The target is the Rho-binding antiterminator from Vibrio: MVTCSQYDYIELACLFHLPVKLTLKNGLTYSGTAMDTLRNEHQQECIVLKNEQSEHLIETNALLMMEALSSHPHFTLIKFD

The starting binder is a nanobody, numbered sequentially along its chain: QVQLQESGGGLVQAGGSLRLSCAASGTSGIILFMGWYRQAPGKERELVAGILSSGGTLYADSVKGRFTISRDNAKNTVYLQMNSLKPEDTAVYYCAVAASRDDSRRDPSLYWGQGTQVTVSS

The predicted pose of the binder on its target:
């Protein structure tokens, strides 16, 4: 099966702990540091996004886009299907 | 200490091809990412292509369909096949490797090669 390269950018962001803004399909946004991926209690792949005092588990299938919040060479904007 | 040896750059005419290689040595840990970045004069360094330990590949939109990244795990070597080269591809190309220090996948260090010049004449 061909791996979807847009979702591989989530792995890259977590690898380097990149600061990102995530926009969800329902219009909500979250900003923070990409920390890791894990499966929630429903076995759905999630990104762990950490900011000052909170962590958010956001299902990757709910993502619309991910924007870079720092100047780094890896990406500026990733759109998900 | 991780050492990176890049090769394969040079001068080529538009429409031509080049293949870059980068061999990583000195790692005692897990290589989590190998990739190629480029920097043209007056521009910021940008990711061109990468390959993750999961096998996932990443490409900048500007090179999709023209460039192919591959990896030889036995040699810890990453390759970038660059086809249909354009003058806009002219840049210094840098190999980059993210490796953990030991058998841990935590807090990888990012290592950079010294760069190899790629020049595409029109």
């Amino acid at each position: 099966m061909v791996t979807c390269s847009q979702y591989d950018y989530i792995e890259l962001a977590c690898l380097f702990h990149l600061p990102v803004k995530l926009t969800l399909k329902n219009g909500l946004t979250y900003s923070g540091t990409a920390m890791d991926t894990l499966r929630n209690e429903h076995q759905q792949e999630c990104i762990v996004l950490k900011n000052e005092q909170s962590e958010h588990l956001i299902e990757t299938n709910a993502l619309l886009m991910m924007e870079a919040l720092s100047s780094h060479p890896h990406f500026t904007l990733i759109k998900f299907d | 200490q991780v050492q990176l040896q890049e090769s394969g750059g040079g001068l080529v005419q538009a429409g031509g091809s080049l293949r870059l290689s980068c061999a990583a040595s000195g790692t005692s840990g897990i290589i989590l990412f190998m990739g190629w970045y480029r920097q043209a004069p007056g521009k910021e360094r940008e990711l061109v292509a990468g390959i993750l330990s999961s096998g996932g590949t990443l490409y900048a939109d500007s090179v999709k369909g023209r460039f192919t990244i591959s990896r030889d795990n036995a040699k810890n070597t990453v390759y970038l096949q660059m086809n249909s080269l354009k003058p806009e591809d002219t840049a210094v190309y840098y190999c980059a490797v993210a490796a953990s220090r030991d058998d841990s996948r935590r807090d990888p260090s990012l290592y950079w090669g010294q760069g190899t010049q790629v020049t595409v004449s029109s």

All structures and binding effects described here are computed predictions, and none has been measured.

## Mutant 1: L58K+L110Q

With L58K+L110Q, binding to the target probably deteriorates sharply from the start, our first incumbent. Binder Leu58, in CDR2, rests against the target's Asp8, Tyr9 and Leu12, while Leu110, in CDR3, leans on the target's Phe16. The mutant cannot be placed reliably on the target. Putting polar groups at two greasy contacts is a plausible cause, though either edit could be responsible.

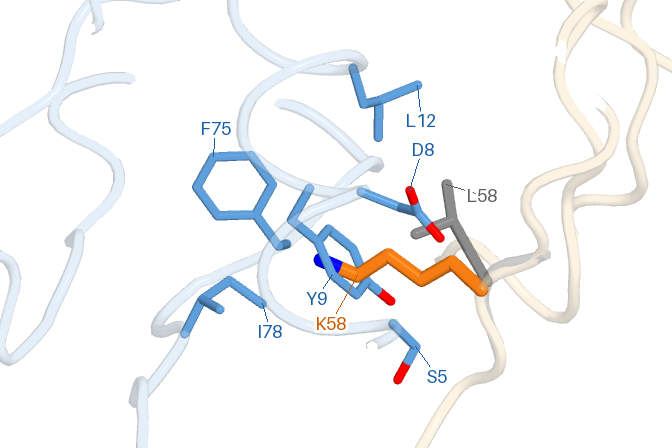
L58K laid onto the incumbent's pose near target Asp8, Tyr9 and Leu12, with the old side chain gray, the new one orange and target residues blue. Here and below, any dashes link polar atoms that lie close in one sampled model; the text counts only contacts that most of the models share.

## Mutant 2: L58Y

For L58Y, the predicted outcome is a large loss of affinity. No trustworthy binding arrangement emerges, and this time position 58 alone is responsible. Tyrosine offers plenty of nonpolar surface, but its long, rigid ring may not fit where leucine meets the target helix.

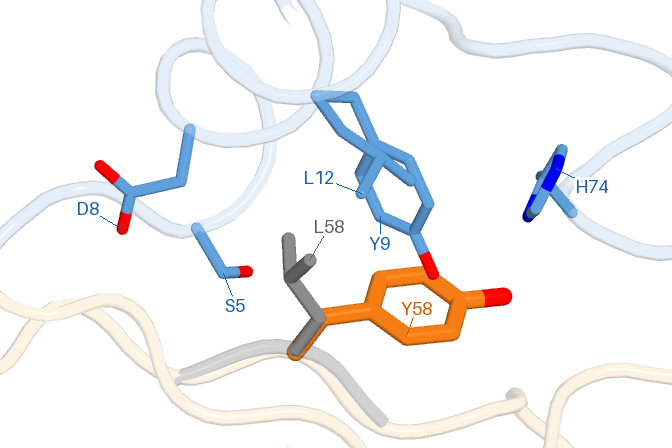
L58Y laid onto the incumbent's pose near target Asp8, Tyr9 and Leu12.

## Mutant 3: L32G+L52F

The binder bearing L32G+L52F is expected to engage the target far less tightly than the incumbent does. Glycine removes the CDR1 side chain that touches the target's Leu15, while phenylalanine adds bulk where CDR2 meets the target's Asp8 and Glu11. The modelled complex is too uncertain to separate their effects.

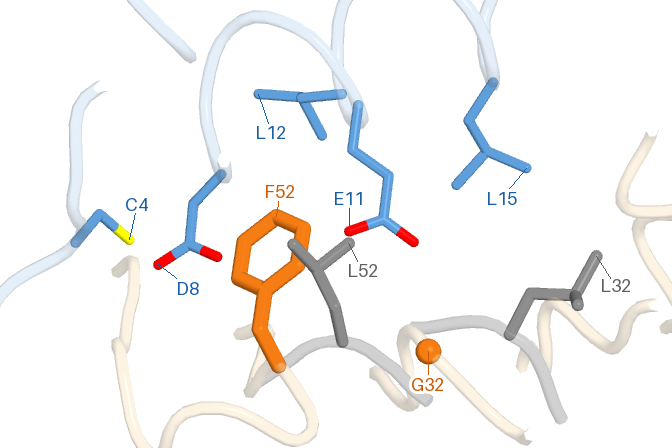
L32G+L52F beside target Asp8, Glu11, Leu12 and Leu15.

## Mutant 4: F33Y+P108A

Were the binder to take on F33Y+P108A, the predicted result would be a large improvement in binding. In CDR1, Phe33 touches only the target's Leu12, whereas Tyr33 also reaches Leu15 and Phe16, spanning a hydrophobic patch on the helix. In CDR3, Ala108 merely grazes the target's Leu15 and His17, where proline sat firmly against Leu15.

Other binder residues adjust. Arg105 gains a salt bridge to the target's Glu11, Ser54 loses its hydrogen bond to that residue, and Ala98 moves from the target's Phe16 to Leu15. Broader aromatic coverage and a more flexible CDR3 could both contribute. The pair carries forward as the new incumbent.

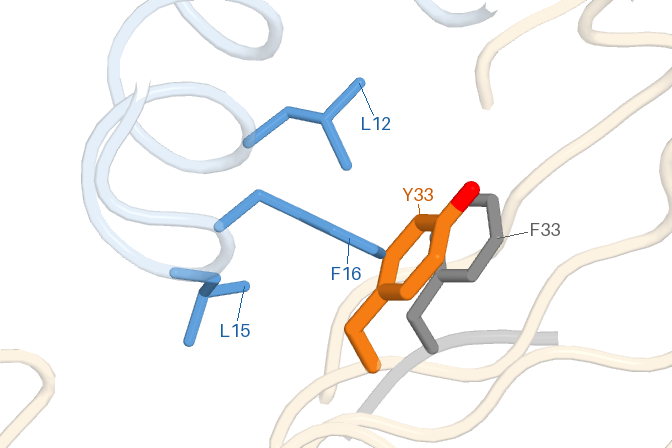
F33Y beside target Leu12, Leu15 and Phe16.

## Mutant 5: L52I+L58I

In a word, the prediction for L52I+L58I is worse, and by a wide margin. Binder Leu52 lies against the target's Asp8 and Glu11, and Leu58 now covers Ser5 as well as Asp8, Tyr9 and Leu12. With isoleucines there, no dependable complex appears. Isoleucine is as greasy as leucine but branches nearer the backbone, so shape seems to matter at one or both sites.

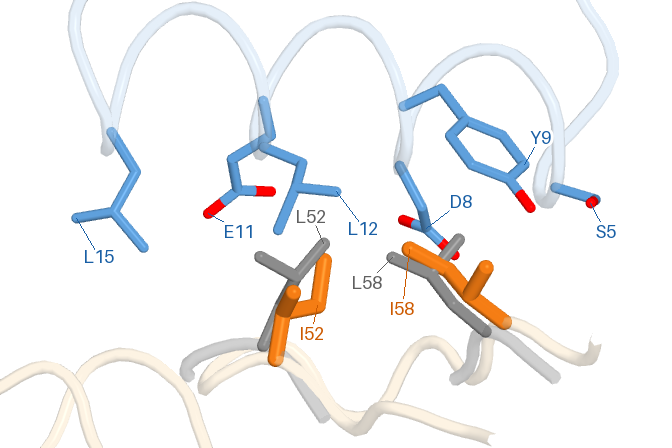
L52I+L58I beside target Ser5, Asp8, Tyr9, Glu11 and Leu12.

## Mutant 6: R106D+L110Y

For the R106D+L110Y variant, binding probably weakens greatly. Binder Arg106, in CDR3, forms a salt bridge with the target's Glu55, lies along Met35, and uses its backbone to hydrogen-bond with His17 and Met35. Aspartate would bring negative charge toward an acidic area, while Tyr110 would put a larger side chain against the target's Phe16. Repulsion is a reasonable suspect, but the model finds no convincing placement to check it against.

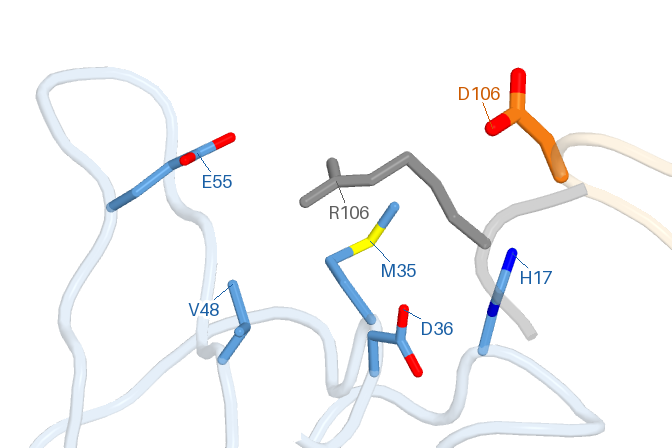
R106D beside target His17, Met35, Asp36 and Glu55.

## Mutant 7: L52F

L52F by itself brings a steep predicted loss of affinity. Binder Phe52 keeps the target's Asp8, trades Glu11 for Cys4 and Leu12, and the whole nanobody shifts. New contacts form, including a hydrogen bond from binder Ser54 to Asp8. However, framework residues Arg45 and Leu47 let go of the target's Pro73, and Leu58 leaves Asp8. In this background, the ring appears to find room at the expense of contacts elsewhere.

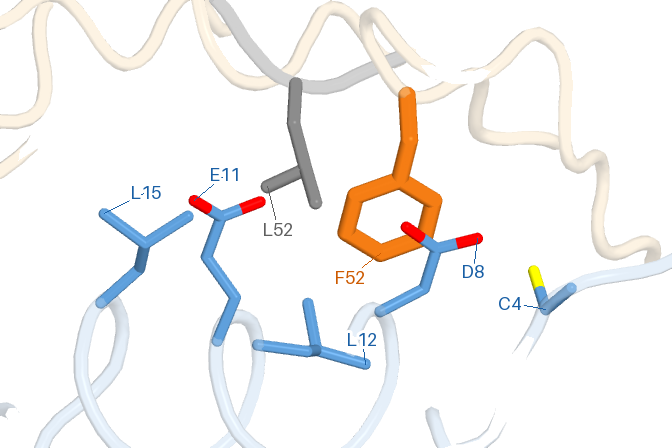
L52F beside target Cys4, Asp8, Glu11, Leu12 and Leu15.

## Mutant 8: R105L

The binder bearing R105L is modelled to hold the target more tightly than the incumbent does. In CDR3, Arg105 makes salt bridges with the target's Glu11 and Asp36 and hydrogen bonds with His17 and Thr37. Leucine gives these up but keeps the close fit against Glu11, Cys14, Leu15 and Asp36. Next door, binder Arg106 picks up a salt bridge to Asp36.

The site may mainly reward nonpolar bulk, which leucine supplies without the cost of stripping water from a charge. R105L joins the incumbent.

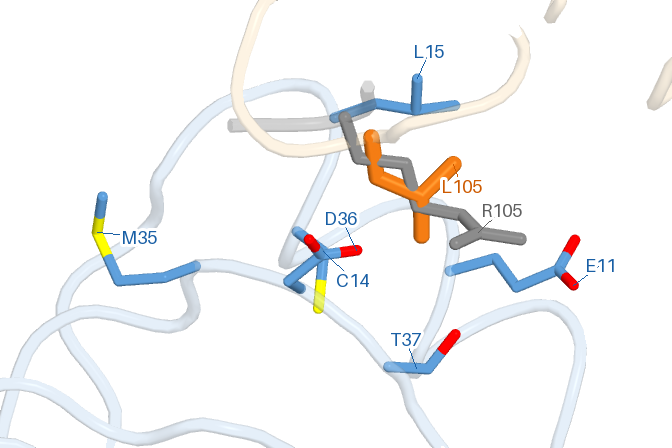
R105L beside target Glu11, Cys14, Leu15, Asp36 and Thr37.

## Mutant 9: G56P+A98F

Adopting G56P+A98F would be expected to cause a severe loss of binding. Binder Gly56, in CDR2, only brushes the target's Asp8, and Ala98, in CDR3, sits against the target's Leu15. Proline could distort a turn that relies on glycine's flexibility, and phenylalanine could overfill alanine's space. Without a credible model of the complex, both ideas remain guesses.

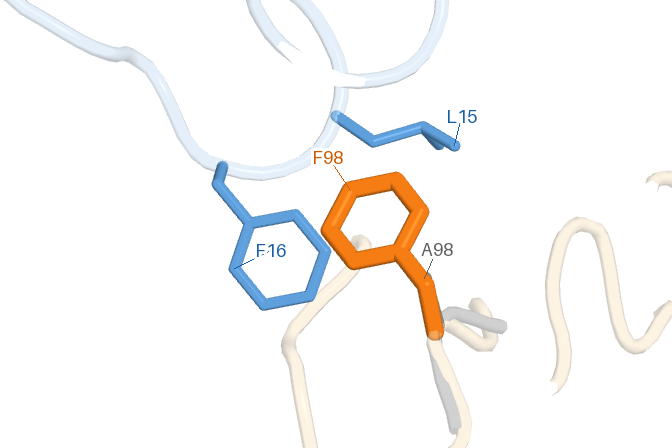
A98F laid onto the incumbent's pose near target Leu15 and Phe16.

## Mutant 10: R106T

The short version of the forecast for R106T is much worse. Threonine still hydrogen-bonds with the target's His17 and Met35, but it loses arginine's salt bridges to Asp36 and Glu55 and its side-chain packing against Met35 and Asp36. Binder Ala98 also slips off the target's Leu15. Unlike its neighbor at 105, this arginine seems to be needed for its reach, its charge or both.

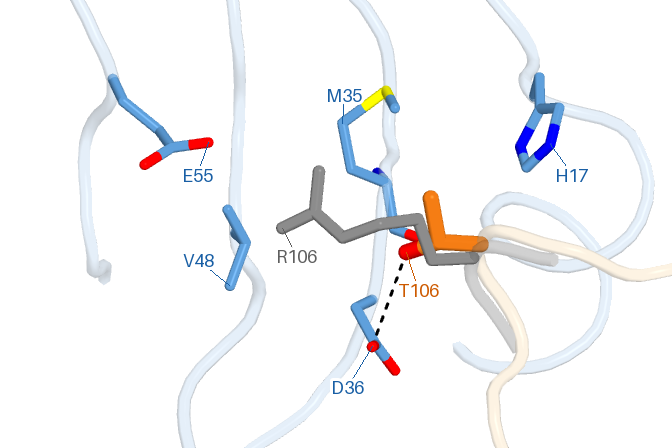
R106T beside target His17, Met35, Asp36 and Glu55.

## Mutant 11: L52F+L110P

With L52F+L110P, binding to the target probably improves. Binder Phe52 now retains the target's Asp8 and Glu11 and extends onto Leu12 and Leu15, while Pro110 preserves the contact with Phe16. Binder Ala98 reaches Phe16, Ala108 settles against Leu15, and framework Trp112 meets the target's Pro73, although Leu58 gives up Leu12.

L52F alone fared badly in mutant 7, so context evidently matters. Both Leu105 and Pro110 are new since then, and either might help the ring fit without displacing the binder. Both edits enter the incumbent.

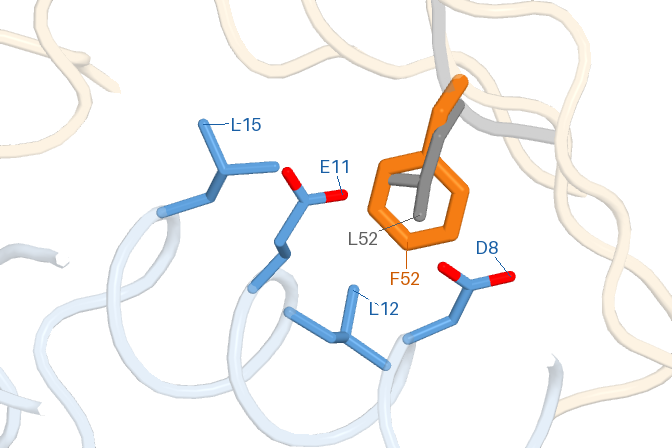
L52F beside target Asp8, Glu11, Leu12 and Leu15.

## Mutant 12: Y33Q

For Y33Q, the calculation points to a major drop in affinity. Glutamine retains the target's Leu12 but loses Leu15 and Phe16. Binder Ala98 also parts from Phe16, and Trp112 from the target's Pro73. A flexible amide is apparently a poor substitute for a broad ring on this hydrophobic patch, though that does not tell us what tyrosine's hydroxyl contributes.

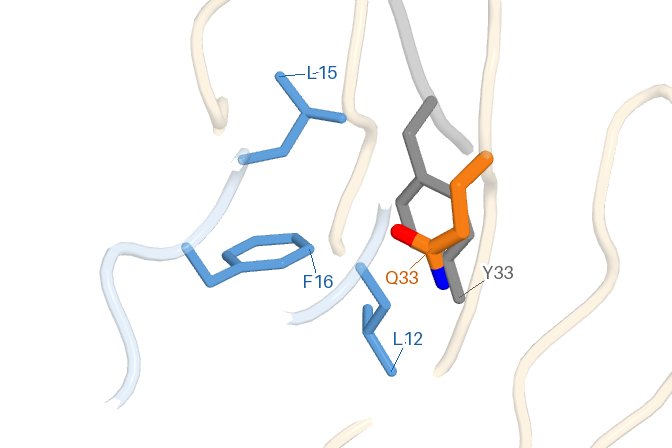
Y33Q beside target Leu12, Leu15 and Phe16.

## Mutant 13: A99V

The A99V binder is predicted to engage the target about as tightly as the incumbent does. Neither side chain at this CDR3 position makes lasting contact, so the added bulk presumably has nothing to grip. Binder Leu58 loses the target's Ser5 and Ala98 loses Phe16, at no evident cost. The incumbent stays.

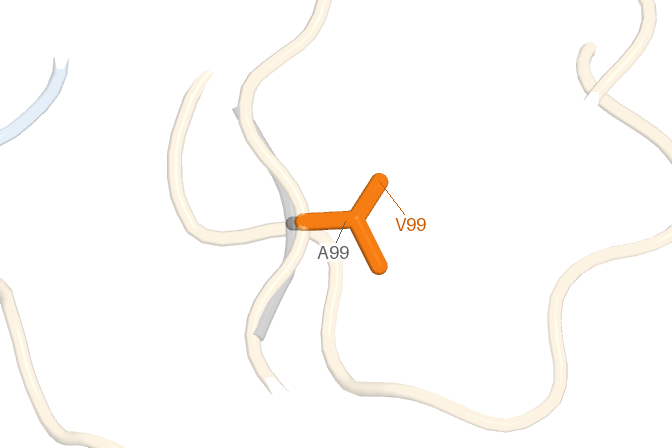
A99V, with no target residue close enough to be drawn.

## Mutant 14: L58D

If the binder took on L58D, modelled binding would fall substantially. Aspartate touches and hydrogen-bonds to the target's Tyr9 but abandons Ser5 and Asp8. Binder Phe52 loses the target's Glu11 and Leu15, while Ser54 gains a hydrogen bond to Asp8. The new bonds apparently cannot repay the lost packing, and a negative charge near Asp8 may add to the cost.

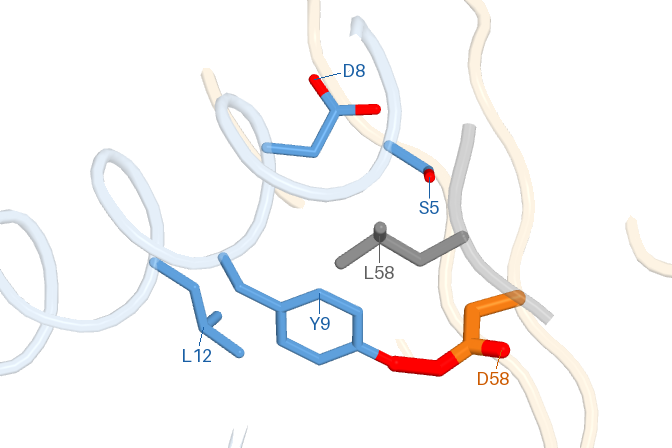
L58D beside target Ser5, Asp8, Tyr9 and Leu12.

## Mutant 15: L58F+S104E

Summed up briefly, L58F+S104E is predicted to be far worse. It puts a ring where binder Leu58 meets the target's Ser5, Asp8 and Tyr9, and an acid where CDR3's Ser104 skims the target's Asp36. The binder's position becomes uncertain. Crowding at 58 would echo L58Y, but repulsion at 104 could also contribute.

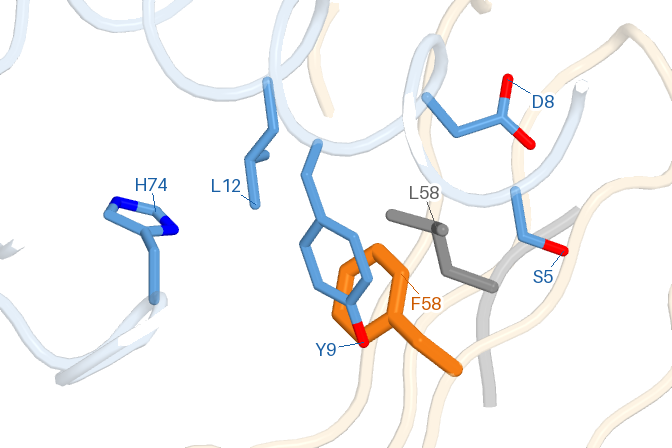
L58F beside target Ser5, Asp8, Tyr9 and Leu12.

## Mutant 16: L32H+S53R

For the L32H+S53R variant, binding probably persists much as before. Binder His32 takes over leucine's contact with the target's Leu15, and CDR2 position 53 stays clear of the target as either serine or arginine. Binder Arg106 loses its salt bridge to the target's Asp36, suggesting that this particular bridge is dispensable. Neither edit is kept.

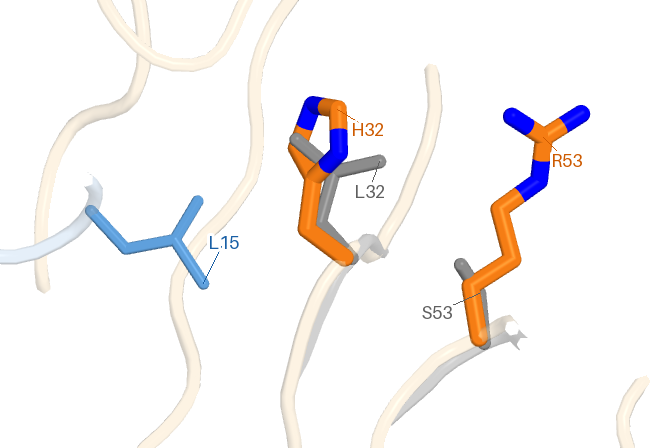
L32H+S53R, with target Leu15 drawn.

## Mutant 17: T57I+D102T

T57I+D102T yields essentially no predicted change in affinity. Binder position 57, in CDR2, only skirts the target's Asp8 before and after, and position 102, in CDR3, makes no persistent contact. The target's Asp36 trades its salt bridge with binder Arg106 for a hydrogen bond with Ser104. These edits seem too peripheral to matter, and the incumbent stands.

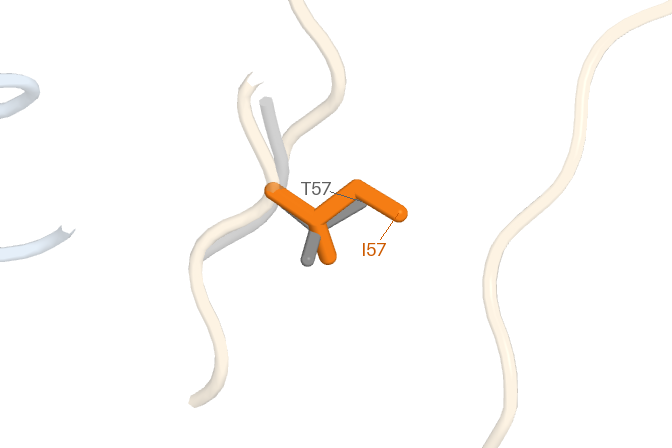
T57I, with no target residue close enough to be drawn.

## Mutant 18: L32H+S104Y

The binder bearing L32H+S104Y is expected to hold the target roughly as tightly as the incumbent does. Binder His32 again rests against the target's Leu15. Tyr104, despite its size, has only serine's glancing contact with the target's Asp36, which gains a hydrogen bond from the backbone of binder Leu105. The extra ring seems to find little to cover, and the incumbent is retained.

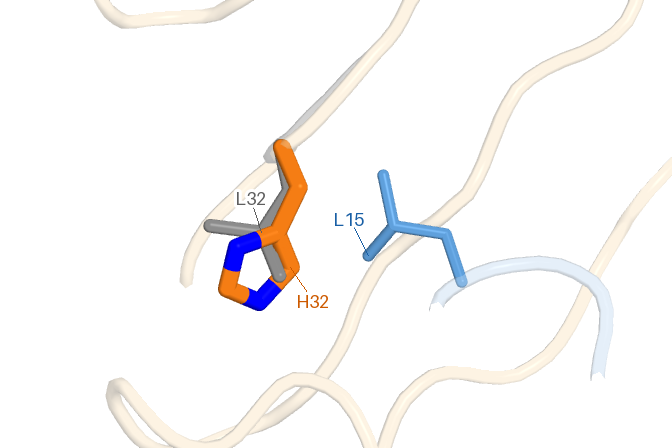
L32H beside target Leu15.

## What this target wants

The best design overall is mutant 11, which carries F33Y+L52F+R105L+P108A+L110P. It is predicted to bind far better than the start, with a confidently modelled interface: QVQLQESGGGLVQAGGSLRLSCAASGTSGIILYMGWYRQAPGKERELVAGIFSSGGTLYADSVKGRFTISRDNAKNTVYLQMNSLKPEDTAVYYCAVAASRDDSLRDASPYWGQGTQVTVSS

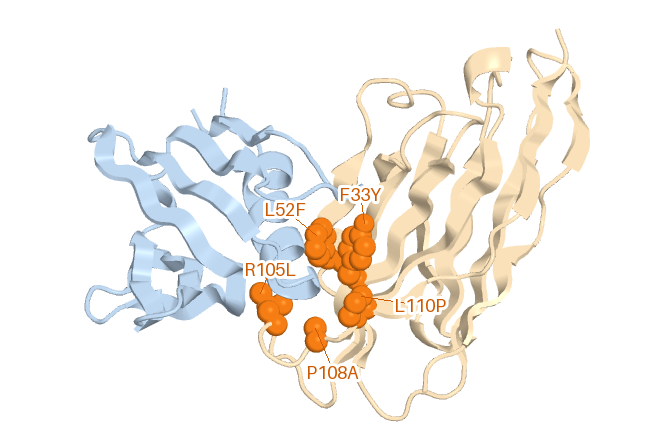
The whole final complex, with the target pale blue, the binder pale orange and side chains that differ from the start as orange spheres.

Above all, the predictions favor close nonpolar coverage of the target helix around Leu12, Leu15 and Phe16. That means an aromatic ring at binder position 33 and leucine rather than arginine at 105, with compact Ala98, Ala108 and Pro110 filling in. Phenylalanine suits position 52, but only in the design that also has Leu105 and Pro110. Position 58 favors leucine against the target's Ser5, Asp8 and Tyr9, since every mutant that replaces it fares much worse.

Beside the helix, the predictions favor a long, positive side chain at binder position 106, where arginine lies along the target's Met35 and reaches Glu55. Framework residues Tyr37, Arg45, Leu47 and Trp112 hold the target's loop at Pro73 and His74. They were never edited, so their individual worth is untested.

The modelled results argue against glutamine at binder position 33, tyrosine or aspartate at 58, a short side chain at 106, and added bulk that pulls the framework off Pro73. Position 32 accepts histidine as well as leucine, and the neutral edits at 53, 57, 99, 102 and 104 suggest some freedom at the margins, with little predicted gain.